# Substitutions in an antibody Fv designed against a ComFB family protein

The target is a late competence development ComFB family protein from Bacillaceae: MKVFNAMEPLVAEAINDNWSEFNLPCKCEQCKNDVFALTLNNIQPRYVSKDSGMAYVRAQYFNKQMMANIYVKIAEAVNIVAKNPQCANFQRN

The starting Fv, with its heavy (H:) and light (L:) chains each numbered sequentially: VH: DVQLKQSGPGLVQPSQSLSITCTVSGFSLTDHSVHWVRQSPGKGLEWLGVIEKKGTTNYNAAFISRLTISKDNSKSQVFFKMNSLQANDTGIYYCGRQGLLGQIGYWGQGTSVTVSS VL: DIQMTQTTSSLSASLGDRVTISCRASQDIYNFLNWYQQKPDGTVKLLIYYGYLLQSGVPSRFSGSGSGTDYSLTISNLEQEDIATYFCQQSFNEPSTFGGGTKLEIK

Every structure and binding outcome here is a computed prediction, and nothing has been measured.

## Step 1: L:S91V

Problem: What happens when valine replaces L:Ser91 in CDR-L3?

Solution: Predicted binding stays about the same, and the starting design remains the current lead. Both residues hydrogen bond to target Lys64 through the backbone, which probably explains why the side chain swap matters little.

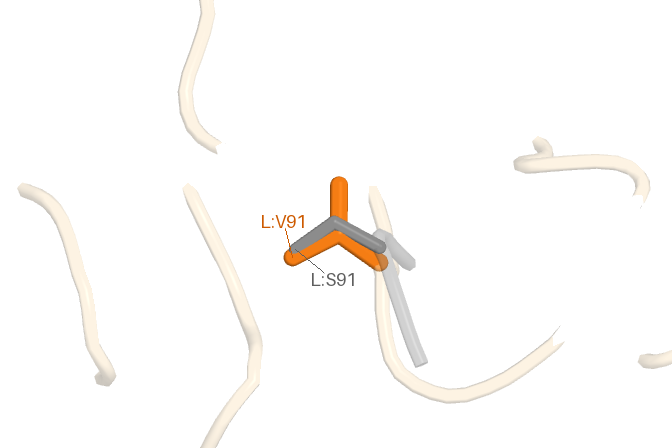
Close-up of L:S91V, with the old side chain gray and the new one orange; target residues, blue in these views, are too distant to appear here. Only one of the repeated predictions is pictured each time, with dashes for its possible hydrogen bonds; a bond that most other predictions lack is treated as absent in the text.

## Step 2: L:Y49D

Problem: How does aspartate fare in place of the framework residue L:Tyr49?

Solution: Predicted affinity is lower, so tyrosine stays. The ring only grazes target Ala75, and the variant cannot be placed reliably on the target, so the contacts leave this loss unexplained.

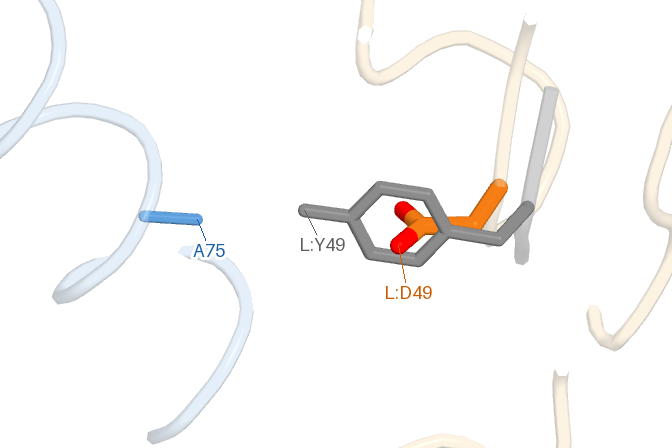
L:Y49D beside target Ala75.

## Step 3: H:R97F/L:Y50L

Problem: What comes of pairing phenylalanine at H:Arg97 in CDR-H3 with leucine at L:Tyr50 in CDR-L2?

Solution: The modelled interface deteriorates sharply, and the pair is dropped. In the current lead, H:Arg97 forms a salt bridge with target Glu21, while L:Tyr50 rests against target Ala68 and Val72. The variant has no dependable docked structure. Losing the charge, the tyrosine ring or both could be responsible.

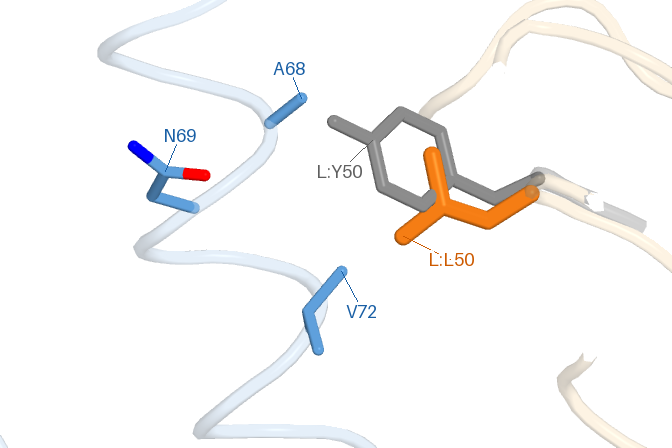
L:Y50L, overlaid on the earlier design's pose, with target Ala68, Asn69 and Val72.

## Step 4: L:Y49D/L:S91R

Problem: How does the design respond to aspartate at L:Tyr49 together with arginine at L:Ser91?

Solution: Predicted binding is much weaker, and neither substitution is kept. The original residues brush target Ala75 and bond to target Lys64, respectively, but the variant's placement is too uncertain to read. Since L:Y49D alone costs less, the bulky, charged arginine may add a penalty that valine does not.

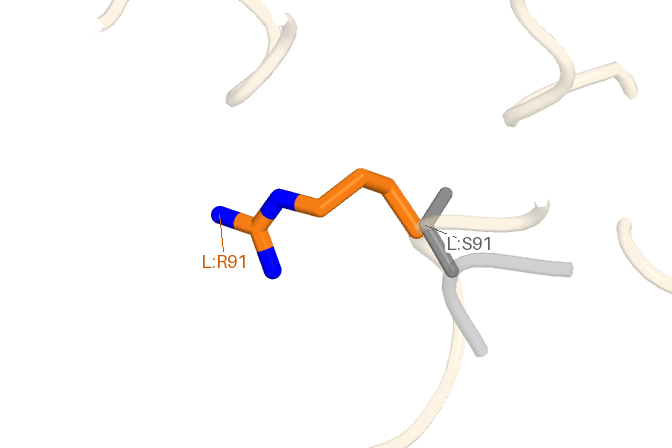
L:S91R, with no target residue near enough to draw.

## Step 5: L:Y30R

Problem: What does arginine do in place of L:Tyr30 in CDR-L1?

Solution: The modelled interface improves, and this variant becomes the current lead. Tyrosine lies against target Gln65, whereas arginine only skims it. Meanwhile L:Tyr50 gains a hydrogen bond to Gln65 and gives up its packing against target Ala68. The benefit may therefore be indirect, with the glutamine's amide finding a polar partner once the neighboring ring is gone.

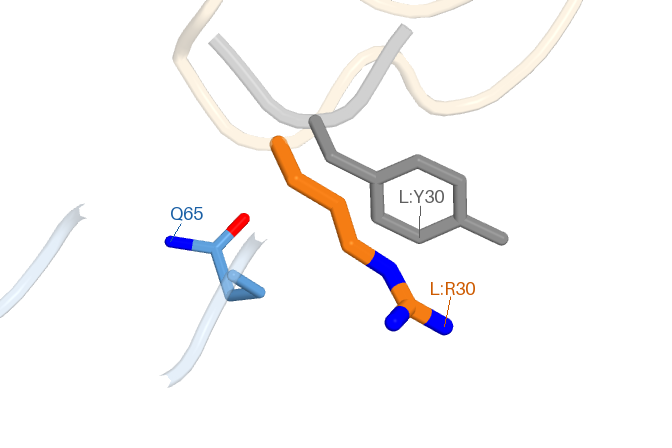
L:Y30R next to target Gln65.

## Step 6: H:Q98S

Problem: Does shortening H:Gln98 in CDR-H3 to serine make a difference?

Solution: Predicted affinity is essentially unchanged, and the current lead stands. Either residue makes only marginal contact with target Glu21, so the length of this polar side chain seems to matter little.

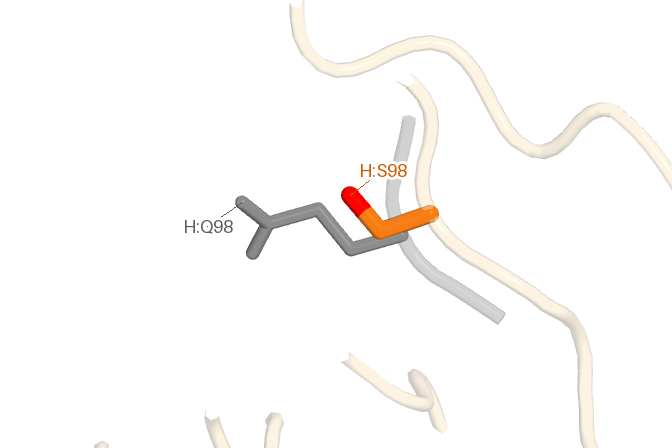
H:Q98S, with no target residue within drawing range.

## Step 7: L:F32W

Problem: What follows when L:Phe32 in CDR-L1 becomes tryptophan?

Solution: Predicted binding is stronger, and L:F32W joins L:Y30R in the current lead. Phenylalanine sits against target Lys64, Gln65 and Ala68. Tryptophan keeps that packing and adds a hydrogen bond to Gln65. Its indole offers both a broad face and an NH donor, which plausibly suits this partly polar stretch of helix.

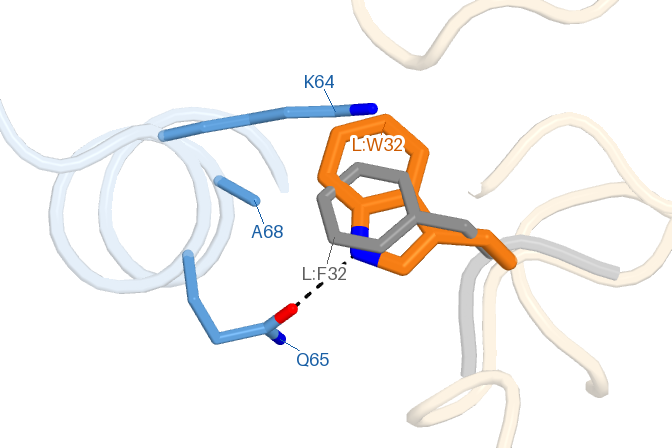
L:F32W among target Lys64, Gln65 and Ala68.

## Step 8: H:G102E

Problem: What is the effect of glutamate at H:Gly102 in CDR-H3?

Solution: The modelled interface comes out about even, so glycine is retained. Glycine has no consistent target contact, while glutamate forms a salt bridge with target Lys64. The L:Ser91 backbone also regains its bond to that lysine, but H:His32 loses its packing against target Glu21. That loss, or the cost of taking charged groups out of water, may offset the gains.

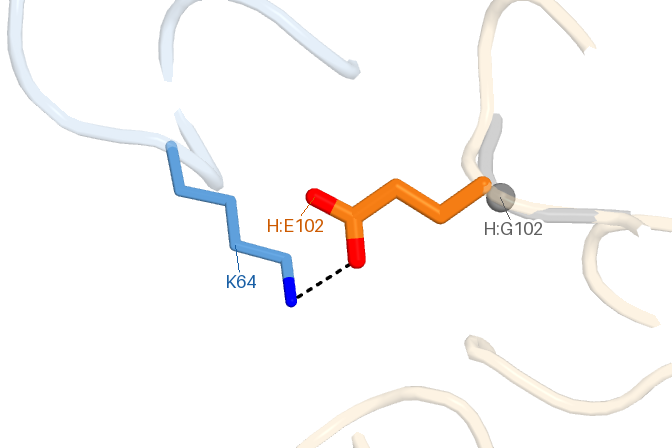
H:G102E with target Lys64.

## Step 9: L:Q55H

Problem: How does histidine compare with L:Gln55 in CDR-L2?

Solution: The substitution is computed to be roughly neutral and is not adopted. Neither side chain engages the target steadily, so there appears to be little to gain or lose.

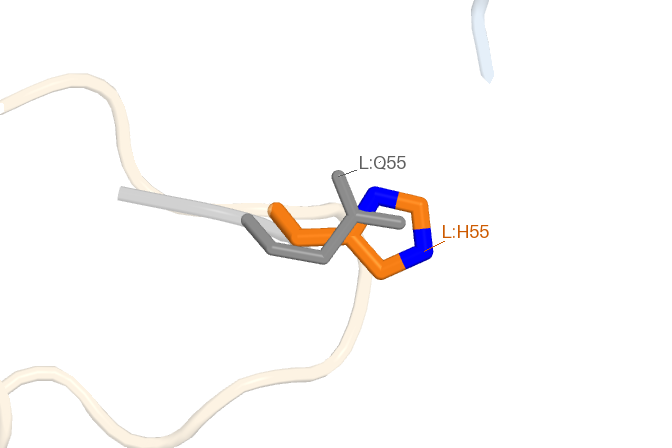
L:Q55H, with no target residue close enough to show.

## Step 10: H:Q98S/L:F92D

Problem: What happens when serine at H:Gln98 is combined with aspartate at L:Phe92 in CDR-L3?

Solution: Predicted affinity is higher, and both substitutions enter the current lead. L:Asp92 preserves the backbone hydrogen bond to target Lys64 and adds a salt bridge to it. L:Arg30 gains a backbone hydrogen bond to target Gln65, although it also ends up near the like charge of Lys64. H:Ser98 still hardly reaches target Glu21 and is neutral alone in step 6, so the aspartate is the likelier contributor, though it is never tested by itself.

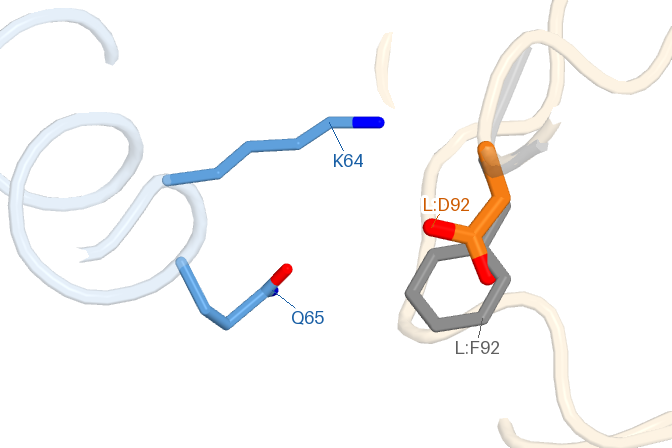
L:F92D with target Lys64 and Gln65.

## Step 11: H:G99R/L:D92A

Problem: How do arginine at H:Gly99 in CDR-H3 and alanine at L:Asp92 fare together?

Solution: The pair is computed to be strongly unfavorable and is discarded. Alanine keeps the backbone bond to target Lys64 but cannot form the salt bridge. Arginine presses against target Glu21, which glycine only grazes, without forming a salt bridge of its own. Hydrogen bonds from H:His32, L:Arg30 and L:Ser56 to target Ser20, Gln65 and Asn23, respectively, disappear. Such scattered losses suggest a shifted fit, which either substitution could cause.

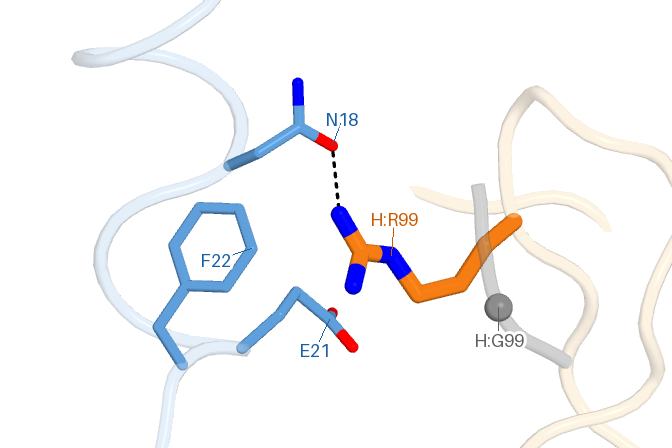
H:G99R with target Asn18, Glu21 and Phe22.

## Step 12: L:R30K

Problem: What changes if lysine takes over from L:Arg30?

Solution: Predicted binding holds about level, and arginine stays. Lysine retains the backbone hydrogen bond to target Gln65 while shedding both the packing against it and the close approach to positively charged target Lys64. A lost contact and a relieved repulsion may roughly cancel.

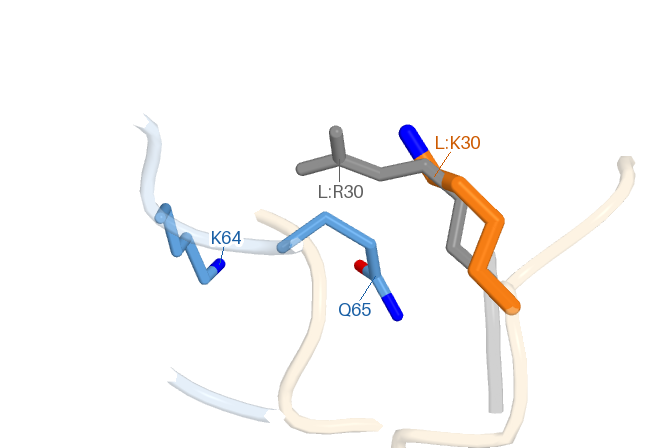
L:R30K alongside target Lys64 and Gln65.

## Step 13: L:Y50N

Problem: How does asparagine perform in place of L:Tyr50?

Solution: The modelled interface deteriorates, so tyrosine is kept. In the current lead it hydrogen bonds to target Gln65 and covers target Ala68 and Val72. Asparagine holds only the Val72 contact, and new packing of L:Tyr52 against target Glu76 does not compensate. Though polar, asparagine is probably too short to span the same turns of helix.

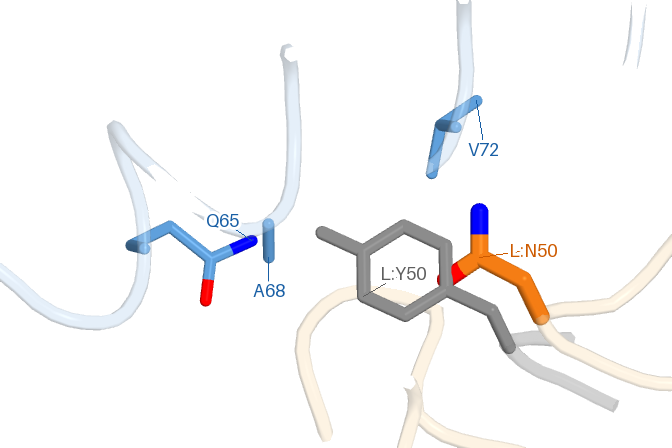
L:Y50N with target Gln65, Ala68 and Val72.

## Step 14: H:R97L/L:S56D

Problem: What results from leucine at H:Arg97 plus aspartate at L:Ser56 in CDR-L2?

Solution: Predicted affinity is lower, and the current lead is unchanged. H:Arg97 by now only brushes target Ser20 and Glu21, and leucine makes no lasting contact. L:Asp56 keeps the hydrogen bond to target Asn23 and adds packing there. Elsewhere, H:Asp31 replaces H:His32 as the partner of Ser20, while H:Leu100 and H:Leu101 lose their packing against target Glu21 and Val72, respectively. A loosened CDR-H3 may explain the result, but the two substitutions cannot be separated.

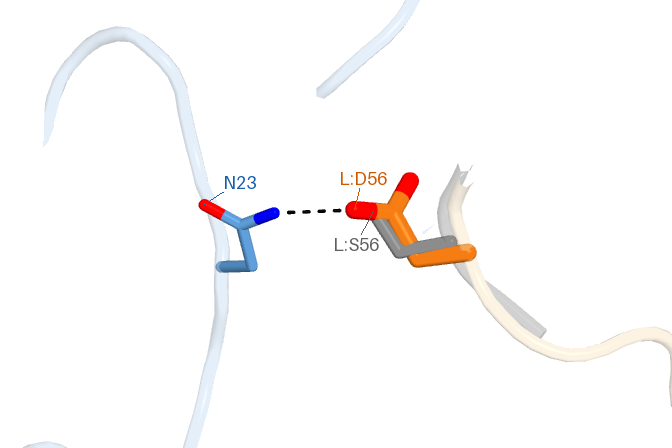
L:S56D beside target Asn23.

## Step 15: H:S98A

Problem: Does trimming H:Ser98 to alanine matter?

Solution: There is no appreciable change in predicted binding, and serine remains. Both residues lie at the fringe of target Glu21. H:Arg97 picks up a hydrogen bond to the Glu21 backbone, without evident benefit.

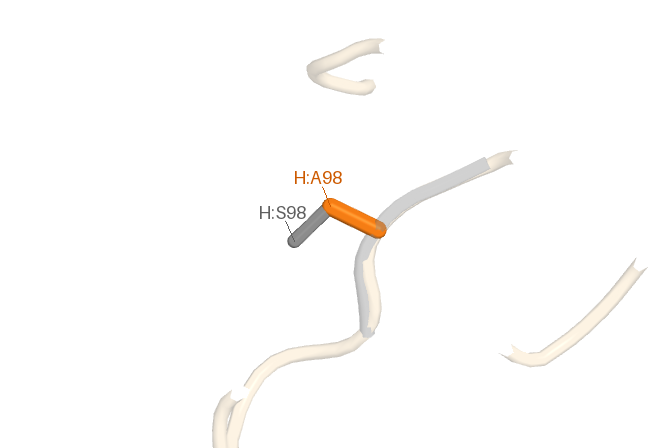
H:S98A, with no target residue near enough to appear.

## Step 16: L:R30S/L:Y50I

Problem: What do serine at L:Arg30 and isoleucine at L:Tyr50 do in combination?

Solution: Predicted binding is far weaker, and neither is carried forward. Serine loses the arginine's contacts with target Gln65, and isoleucine reaches only target Val72. Target Lys64 loses its packing with L:Trp32 and its bond to the L:Asp92 backbone, and H:His32 no longer bonds to target Ser20. New packing appears farther along the helix, between L:Tyr49 and target Ala75 and from L:Tyr52 and L:Leu53 to target Glu76. This seems a poor trade, though neither substitution can be blamed alone.

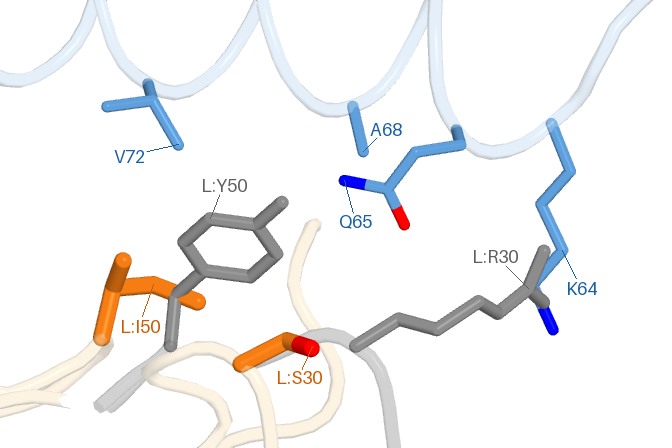
L:R30S/L:Y50I with target Lys64, Gln65, Ala68 and Val72.

## Step 17: H:L101Y/L:Y50L

Problem: What if H:Leu101 in CDR-H3 becomes tyrosine while L:Tyr50 becomes leucine?

Solution: The exchange is computed to be highly unfavorable and is set aside. In the current lead, H:Leu101 nestles against target Ala68, Tyr71 and Val72, and L:Tyr50 shares that patch while bonding to target Gln65. The variant yields no trustworthy arrangement of the complex, so its contacts cannot show what fails.

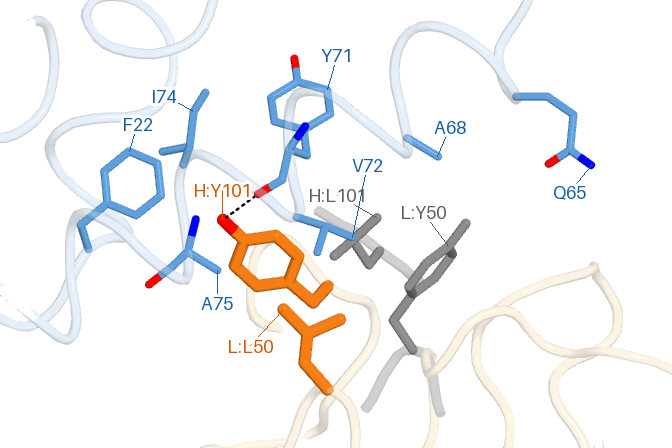
H:L101Y/L:Y50L with target residues including Gln65, Ala68, Tyr71 and Val72.

## Step 18: H:L101Y

Problem: What does tyrosine at H:Leu101 do on its own?

Solution: Predicted affinity is much lower, so leucine stays. Tyrosine hydrogen bonds to the backbone of target Ala68 and Val72 and still lies against Ala68 and Tyr71, but it loses the packing with Val72. L:Leu53 also leaves Val72, and L:Tyr52 loses its hydrogen bond to target Glu76, while H:His32 gains packing against target Ser20. The longer, rigid side chain probably pushes CDR-L2 away from the helix, at a cost the new bonds do not repay.

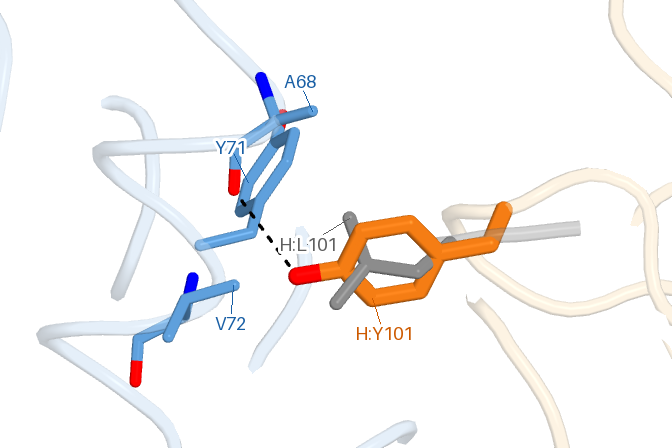
H:L101Y with target Ala68, Tyr71 and Val72.

## The final design: H:Q98S/L:Y30R/L:F32W/L:F92D

The best design overall is the lead from step 10, with a confidently modelled interface and much stronger predicted binding than the start.

Its sequence is: VH: DVQLKQSGPGLVQPSQSLSITCTVSGFSLTDHSVHWVRQSPGKGLEWLGVIEKKGTTNYNAAFISRLTISKDNSKSQVFFKMNSLQANDTGIYYCGRSGLLGQIGYWGQGTSVTVSS VL: DIQMTQTTSSLSASLGDRVTISCRASQDIRNWLNWYQQKPDGTVKLLIYYGYLLQSGVPSRFSGSGSGTDYSLTISNLEQEDIATYFCQQSDNEPSTFGGGTKLEIK

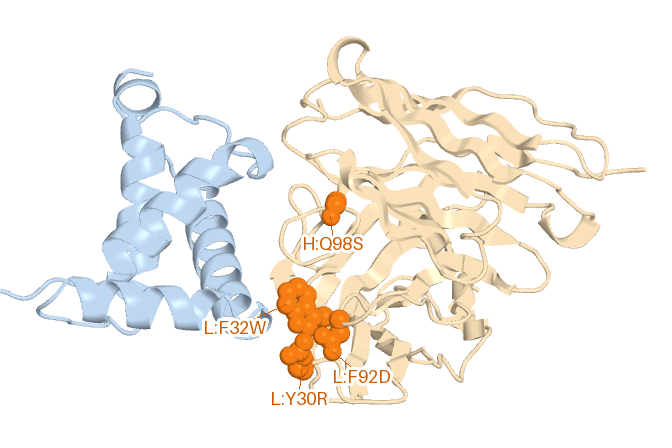
The whole final complex, with the target pale blue, the binder pale orange and the side chains that differ from the start as orange spheres.

## What this target wants from a binder

The predictions favor compact hydrophobic side chains in CDR-H3. H:Leu101 fits the helical patch of target Ala68, Tyr71 and Val72, while H:Leu100, never varied here, lies against target Asn18, Glu21, Phe22 and Tyr71. L:Leu53 adds cover over Val72.

Around target Gln65 and Ala68, they favor aromatic residues that can also hydrogen bond, namely L:Trp32 and L:Tyr50. Arginine is preferred to tyrosine at L:30, and lysine does about as well as arginine. Aspartate at L:92 appears to suit target Lys64, although a salt bridge to the same lysine from H:102 brings no net gain. H:His32, L:Ser56 and L:Tyr52 supply outlying hydrogen bonds to target Ser20, Asn23 and Glu76, respectively, and H:98 tolerates glutamine, serine or alanine.

The models argue against tyrosine at H:101, aspartate at L:49 and asparagine at L:50. Aliphatic residues at L:50, hydrophobic ones at H:97 and arginine at H:99 or L:91 also deserve caution, though they appear only in pairs. Overall, the predictions favor adding polar contacts around target Lys64 and Gln65 while preserving the hydrophobic packing beside them.